# Design review: a nanobody against a RelE/StbE family toxin

The starting design is a 122-residue nanobody modelled against a bacterial mRNA interferase toxin of the RelE/StbE family, part of a type II toxin-antitoxin system. Nothing here rests on measurement: structures and outcomes are all computed.

Target sequence: MYKVVTSSRFKKDYKLCQKRRLPIEQLDQVIVRLARGENLEEKFKNHTLTGKYKGYEECHIQPDCLFVYEYRKDELFLYRTGTHSDLFN

Starting design: EVQLVESGGRLVRTGGSLRLSCAASGRTFIIKAVGWFRQAPGKEREVVAAIALKGNFPWHADFVKGRFTISRDNAKNTVYLQMNSLKPEDTAVYYCAASKNIFIEEDYMDYWGQGTQVTVSS

Structure prediction before any mutation:
């Protein structure tokens, strides 16, 4: 099991997702599964990012609801979440 | 509105055991995670253990692994901390805290109990 650690930007992103009524319940579920070290189903399209977020993993909670994270020693580090526009503008 | 009440703190000898309880009341359906924190005199408050309520997903800090266990009674809106093999270093005020999200860091906690004193003697 991994300790979930959030960036300060993730905290702001998460609050914005709650206000926009993005799929927070699905996001929470994915985070819990990753903290357990579980593999995600193919529908989440999990992959390693390039460019701005090089080296981080991206997970598609929904087609336009993204979640960016990284495994570290004993930690699951959460970087960003939100829409494509929120993360890549 | 959510209220948290801790109970079970007392004086115990080194090597002893103790169970803390955190009873939640009010609008408890909004709570997604509950954590135990502790603060010794002159020290910063630190997370000891936490549980995400949906899925019953427990987490324990390394300094208590193998000694402390967080658990939940699904029927009673109550979260427990079983503390075994207690050491003088475990002496602190223990706080129950609850969050409207799954994160266990102190600054995510929305509601706090008043604390219960645990004292471990030599």
């Amino acid at each position: 099991m991994y300790k979930v650690v959030t960036s300060s930007r993730f905290k702001k992103d998460y609050k914005l997702c709650q206000k926009r009524r993005l799929p927070i319940e699905q996001l929470d579920q994915v985070i819990v599964r990753l903290a357990r070290g579980e593999n995600l189903e193919e529908k989440f399209k999990n992959h390693t990012l390039t460019g701005k977020y090089k080296g981080y993993e991206e997970c598609h909670i929904q087609p336009d609801c993204l979640f960016v994270y990284e495994y570290r020693k004993d930690e699951l580090f959460l970087y960003r979440t939100g829409t494509h526009s929120d993360l890549f503008n | 509105e959510v209220q948290l009440v801790e109970s079970g703190g007392r004086l115990v000898r080194t090597g002893g055991s103790l169970r803390l309880s955190c009873a939640a009341s009010g609008r408890t359906f909004i709570i997604k995670a509950v954590g135990w924190f502790r603060q010794a005199p002159g020290k910063e408050r630190e997370v000891v253990a936490a549980i995400a309520l949906k899925g019953n997903f427990p987490w324990h800090a390394d300094f208590v692994k193998g000694r402390f266990t967080i658990s939940r009674d699904n029927a009673k809106n109550t979260v427990y901390l079983q503390m075994n093999s207690l050491k003088p270093e475990d002496t602190a005020v223990y706080y129950c805290a609850a969050s409207k999200n799954i994160f266990i860091e102190e600054d995510y906690m929305d509601y706090w109990g008043q604390g219960t004193q645990v004292t471990v003697s030599s």

Numbering runs sequentially along each chain and follows no antibody scheme. The binder's CDR3 lies across the target's N-terminal strand and adjoining helices. In CDR2, F57 and W59 cover a neighbouring surface that includes target K3, V32 and R36. Binder K32 and K54 form salt bridges with an acidic patch at target E25 and D28, while binder D107 pairs with target K11.

Each candidate makes one change to the binder and is compared with the incumbent, the best design so far.

## 1. F57->R

Swapped into the starting design, F57->R impairs predicted binding. This CDR2 phenylalanine rests against target M1, V32, A35 and R36, whereas the arginine variant cannot be placed reliably. A positive charge probably suits neither the nonpolar patch nor the target arginine beside it.

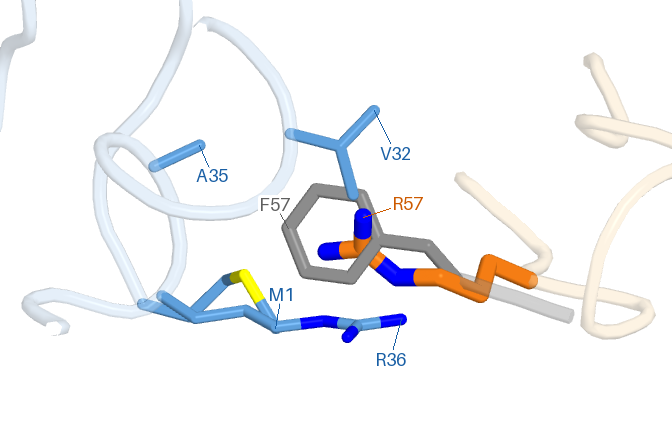
F57->R near target M1, V32, A35 and R36, with the old side chain gray, the new one orange and target residues blue. Dashes in these pictures mark polar contacts in a single prediction; the text follows the consensus of the predictions, so the two can differ.

## 2. I102->L

For I102->L, the model expects binding to fall. In CDR3, I102 sits against target helix residues D28 and I31, and with leucine the pose becomes uncertain. The two side chains are equal in size, so branching appears to matter.

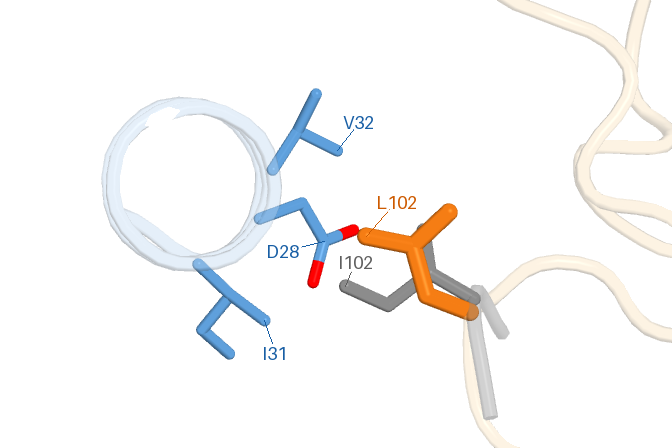
I102->L beside target D28, I31 and V32.

## 3. F103->I

With F103->I, predicted binding goes down. The CDR3 ring nestles between strands and helices, among target V4, T6, F10, Y14, I31 and L78. Isoleucine yields no dependable placement, suggesting that this pocket needs the ring's size and shape as well as its hydrophobicity.

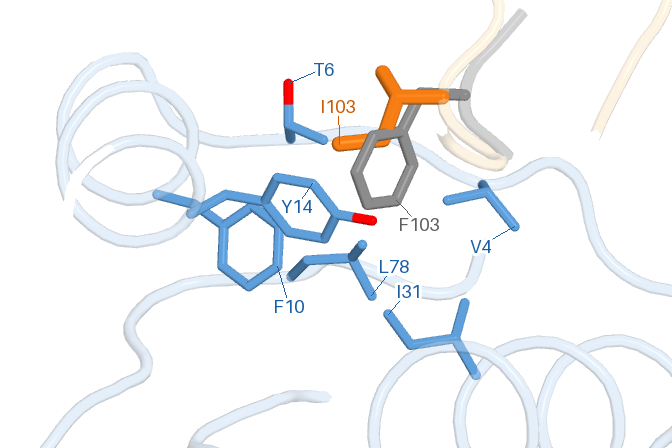
F103->I among target V4, T6, F10, Y14, I31 and L78.

## 4. E105->T

The computed binding call for E105->T is a loss. The CDR3 glutamate hydrogen-bonds to T6 on the target strand. Threonine may be too short to do the same, though its geometry is too uncertain to confirm this.

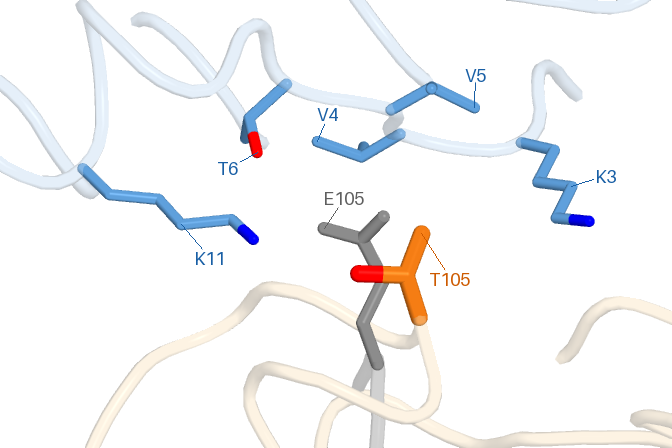
E105->T near target K3 through T6 and K11.

## 5. Y108->F

Introduced into the incumbent, Y108->F leaves predicted binding about the same. The CDR3 ring loses its hydrogen bond to target T6 but still leans on T6 and K11, while binder E105 gains contact with T6. The hydroxyl seems dispensable, and the starting design remains the incumbent.

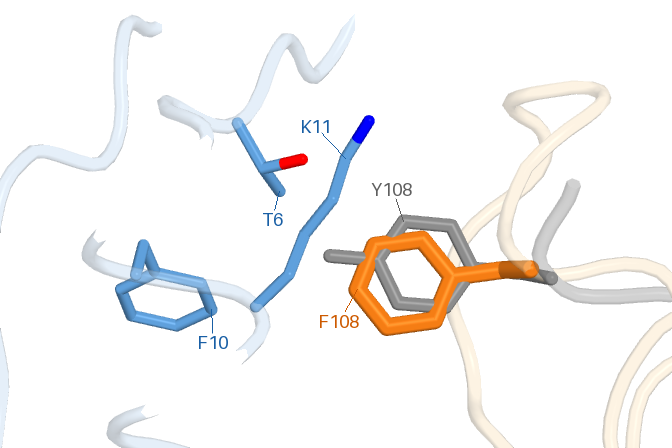
Y108->F beside target T6, F10 and K11.

## 6. N101->T

For N101->T, the model expects binding to rise sharply. Both residues contact target Y14, but with threonine the backbone of binder D107 gains a hydrogen bond to target K11. The beta-branched side chain may favor a CDR3 shape that fits better. This change is carried forward.

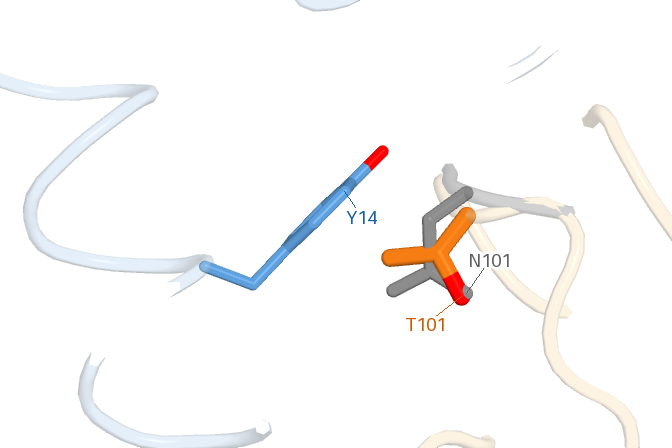
N101->T beside target Y14.

## 7. I102->K

With I102->K, predicted binding drops steeply. Isoleucine's fit against target D28 and I31 gives way to an unresolved pose. Lysine could in principle pair with the aspartate, but the site seems to call for compact nonpolar bulk.

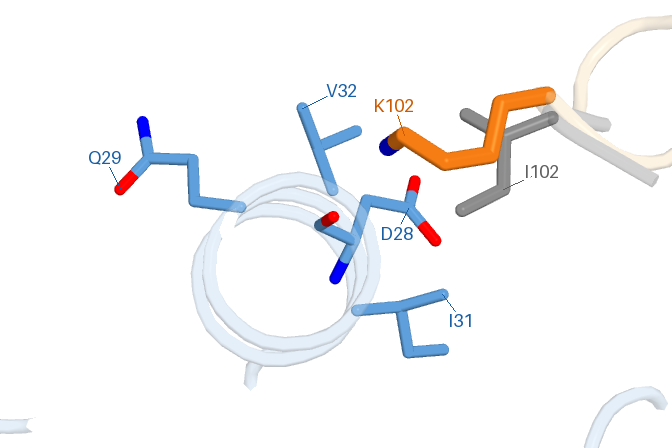
I102->K near target D28, Q29, I31 and V32.

## 8. I104->W

The computed binding call for I104->W is a loss. Neither side chain holds a consistent contact with the target from this CDR3 position, so the contacts do not explain the result.

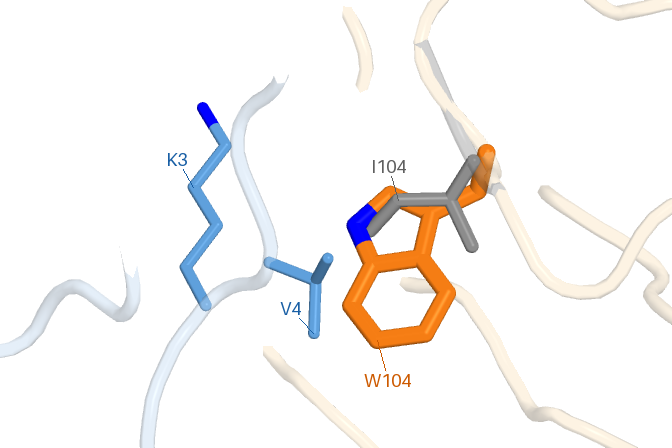
I104->W near target K3 and V4.

## 9. I102->V

Swapped into the incumbent, I102->V severely impairs modelled binding. Valine keeps the contact with target D28 but loses I31, and binder E105 no longer rests on target V5. Taken with the leucine result, this suggests a need for both isoleucine's reach and its branching.

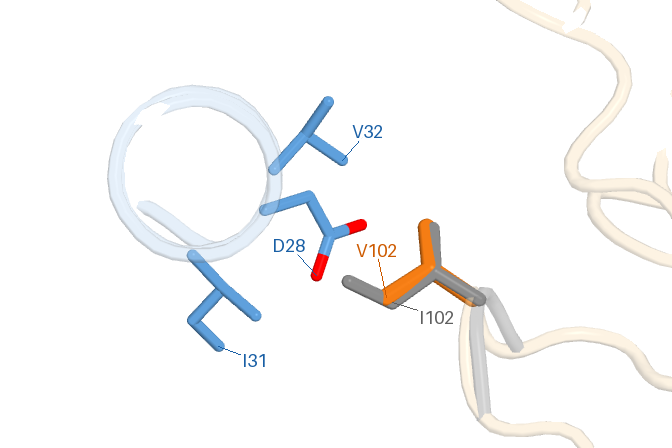
I102->V beside target D28, I31 and V32.

## 10. I104->Y

For I104->Y, the model expects binding to rise. Where isoleucine has no lasting contact, tyrosine lies along target K3 and V4 and hydrogen-bonds to the V4 backbone. It apparently fits the strand in a way the bulkier tryptophan does not. Y104 joins T101 in the incumbent.

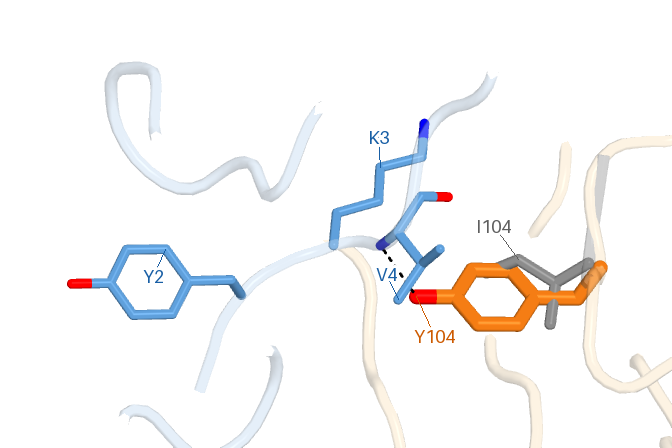
I104->Y beside target Y2, K3 and V4.

## 11. F103->H

With F103->H, predicted binding goes down. Histidine touches target V5 and T6 and hydrogen-bonds to T6, but gives up the rest of the pocket. Binder K54 and S99 gain contacts, while G55, Y104 and E105 lose hydrogen bonds. The new interactions seem a poor substitute for a buried nonpolar ring.

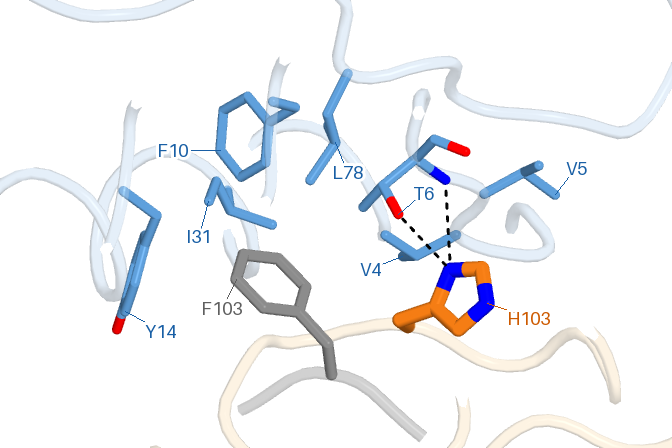
F103->H among target V4, V5, T6, F10, Y14, I31 and L78.

## 12. Y104->H

The computed binding call for Y104->H is a large loss. Histidine only grazes target K3 and V4 and lacks the bond to the V4 backbone, and binder E105 loses contact with target V5. A like-charge approach between binder D62 and target D74 also disappears, but the looser hold on the strand probably outweighs that relief.

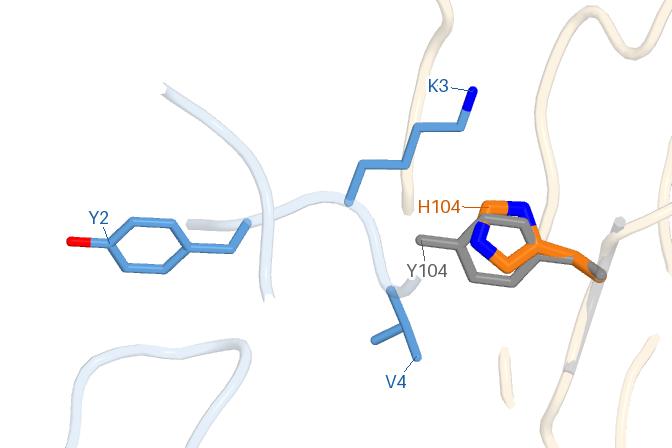
Y104->H beside target Y2, K3 and V4.

## 13. Y108->K

Placed in the incumbent, Y108->K greatly weakens predicted binding. Lysine still touches target K11 but loses both the packing and the hydrogen bond at T6. Since phenylalanine is tolerated here, the likely causes are the missing ring and a positive charge next to the target lysine.

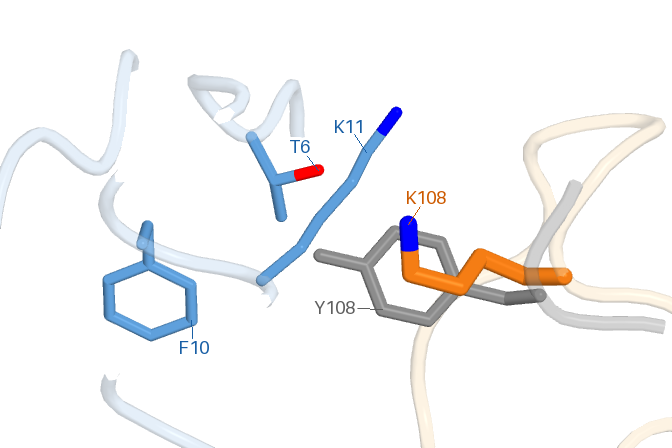
Y108->K beside target T6, F10 and K11.

## 14. F103->S

For F103->S, the model expects binding to fall sharply. Serine merely brushes target V4 and T6, probably leaving the phenylalanine's pocket unfilled. Binder K54 and I102 gain contacts, Y104 switches to a backbone-to-backbone bond with target V4, and G55 and E105 lose hydrogen bonds, which suggests that the wider interface shifts.

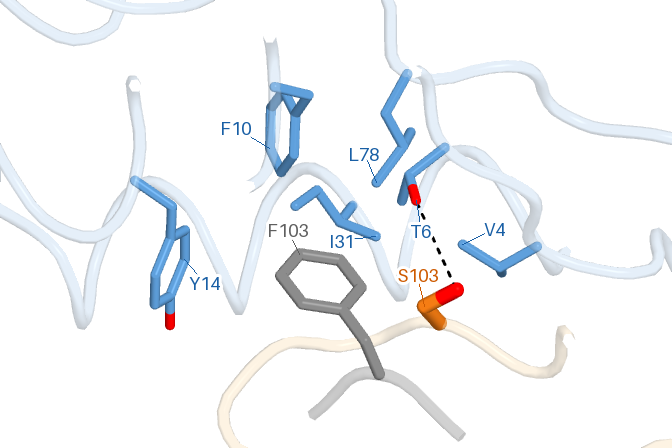
F103->S among target V4, T6, F10, Y14, I31 and L78.

## 15. G55->Q

With G55->Q, predicted binding goes up. This CDR2 position keeps its backbone hydrogen bond to target R36 and now also reaches V32. Covering a little more nonpolar helix surface plausibly accounts for the gain, and Q55 enters the incumbent.

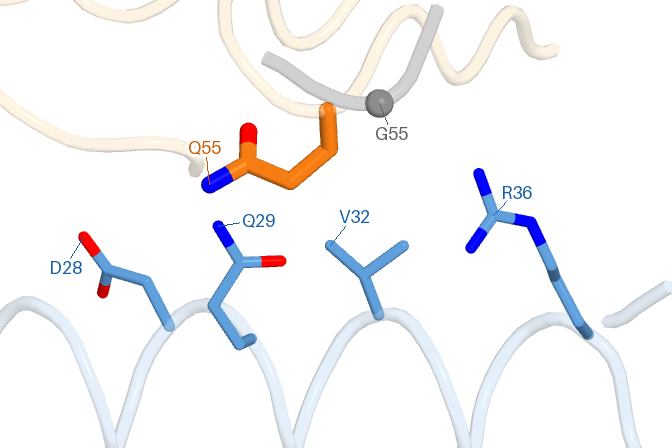
G55->Q near target D28, Q29, V32 and R36.

## 16. D107->S

The computed binding call for D107->S is essentially no change. In the incumbent, this CDR3 residue bonds to target K11 through its own backbone, and serine does likewise. That may be why the charge is expendable. The incumbent keeps D107.

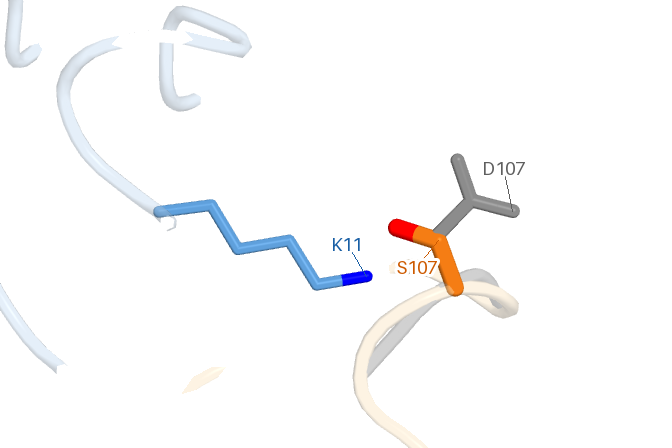
D107->S beside target K11.

## 17. P58->I

Swapped into the incumbent, P58->I does not appreciably alter predicted binding. The CDR2 proline makes no persistent contact, and isoleucine only skims target M1, so the position looks peripheral. P58 stays.

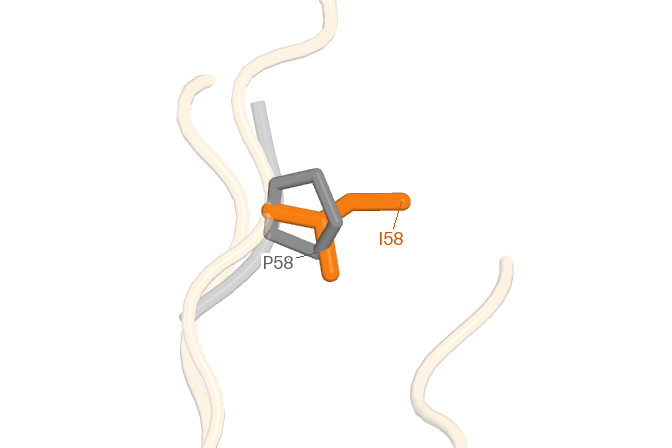
P58->I, with no target residue close enough to be drawn.

## The resulting design and what the target wants

The best design carries G55->Q + N101->T + I104->Y. It is predicted to bind far better than the start, and its interface is modelled with confidence.

Final design: EVQLVESGGRLVRTGGSLRLSCAASGRTFIIKAVGWFRQAPGKEREVVAAIALKQNFPWHADFVKGRFTISRDNAKNTVYLQMNSLKPEDTAVYYCAASKTIFYEEDYMDYWGQGTQVTVSS

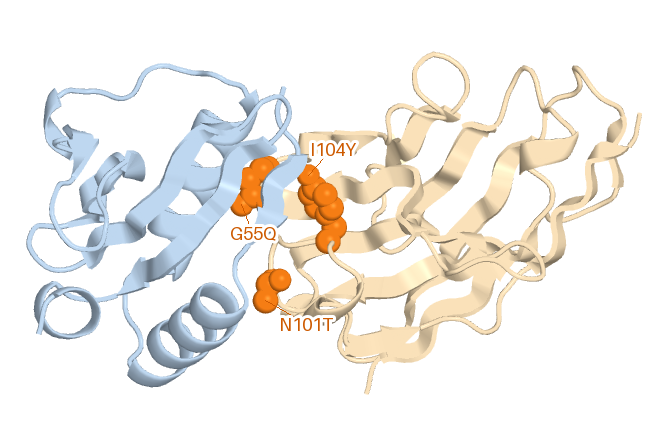
The final complex, with the target pale blue, the binder pale orange and the side chains that differ from the start as orange spheres.

The predictions favor an interface centred on CDR3, with phenylalanine at binder position 103 filling the pocket between strands and helices, and isoleucine at 102 reaching target I31. They prefer threonine to asparagine at 101, possibly for loop shape. Along the target strand, they favor tyrosine at 104 against K3 and V4, glutamate at 105 bonding to T6, and an aromatic ring at 108 against T6 and nearby K11.

In CDR2, they favor phenylalanine at 57 and glutamine at 55, both touching target V32. Binder K32 and K54 retain salt bridges to the acidic patch, though no candidate tests them. Positions 58 and 107 each tolerate the one alternative tried.

The changes to avoid, on these predictions, are a positive charge at binder position 57, 102 or 108, a smaller or polar residue at 103, tryptophan or histidine at 104, and threonine at 105. At 102, even leucine and valine are expected to weaken binding, so side-chain shape there deserves as much attention as hydrophobicity.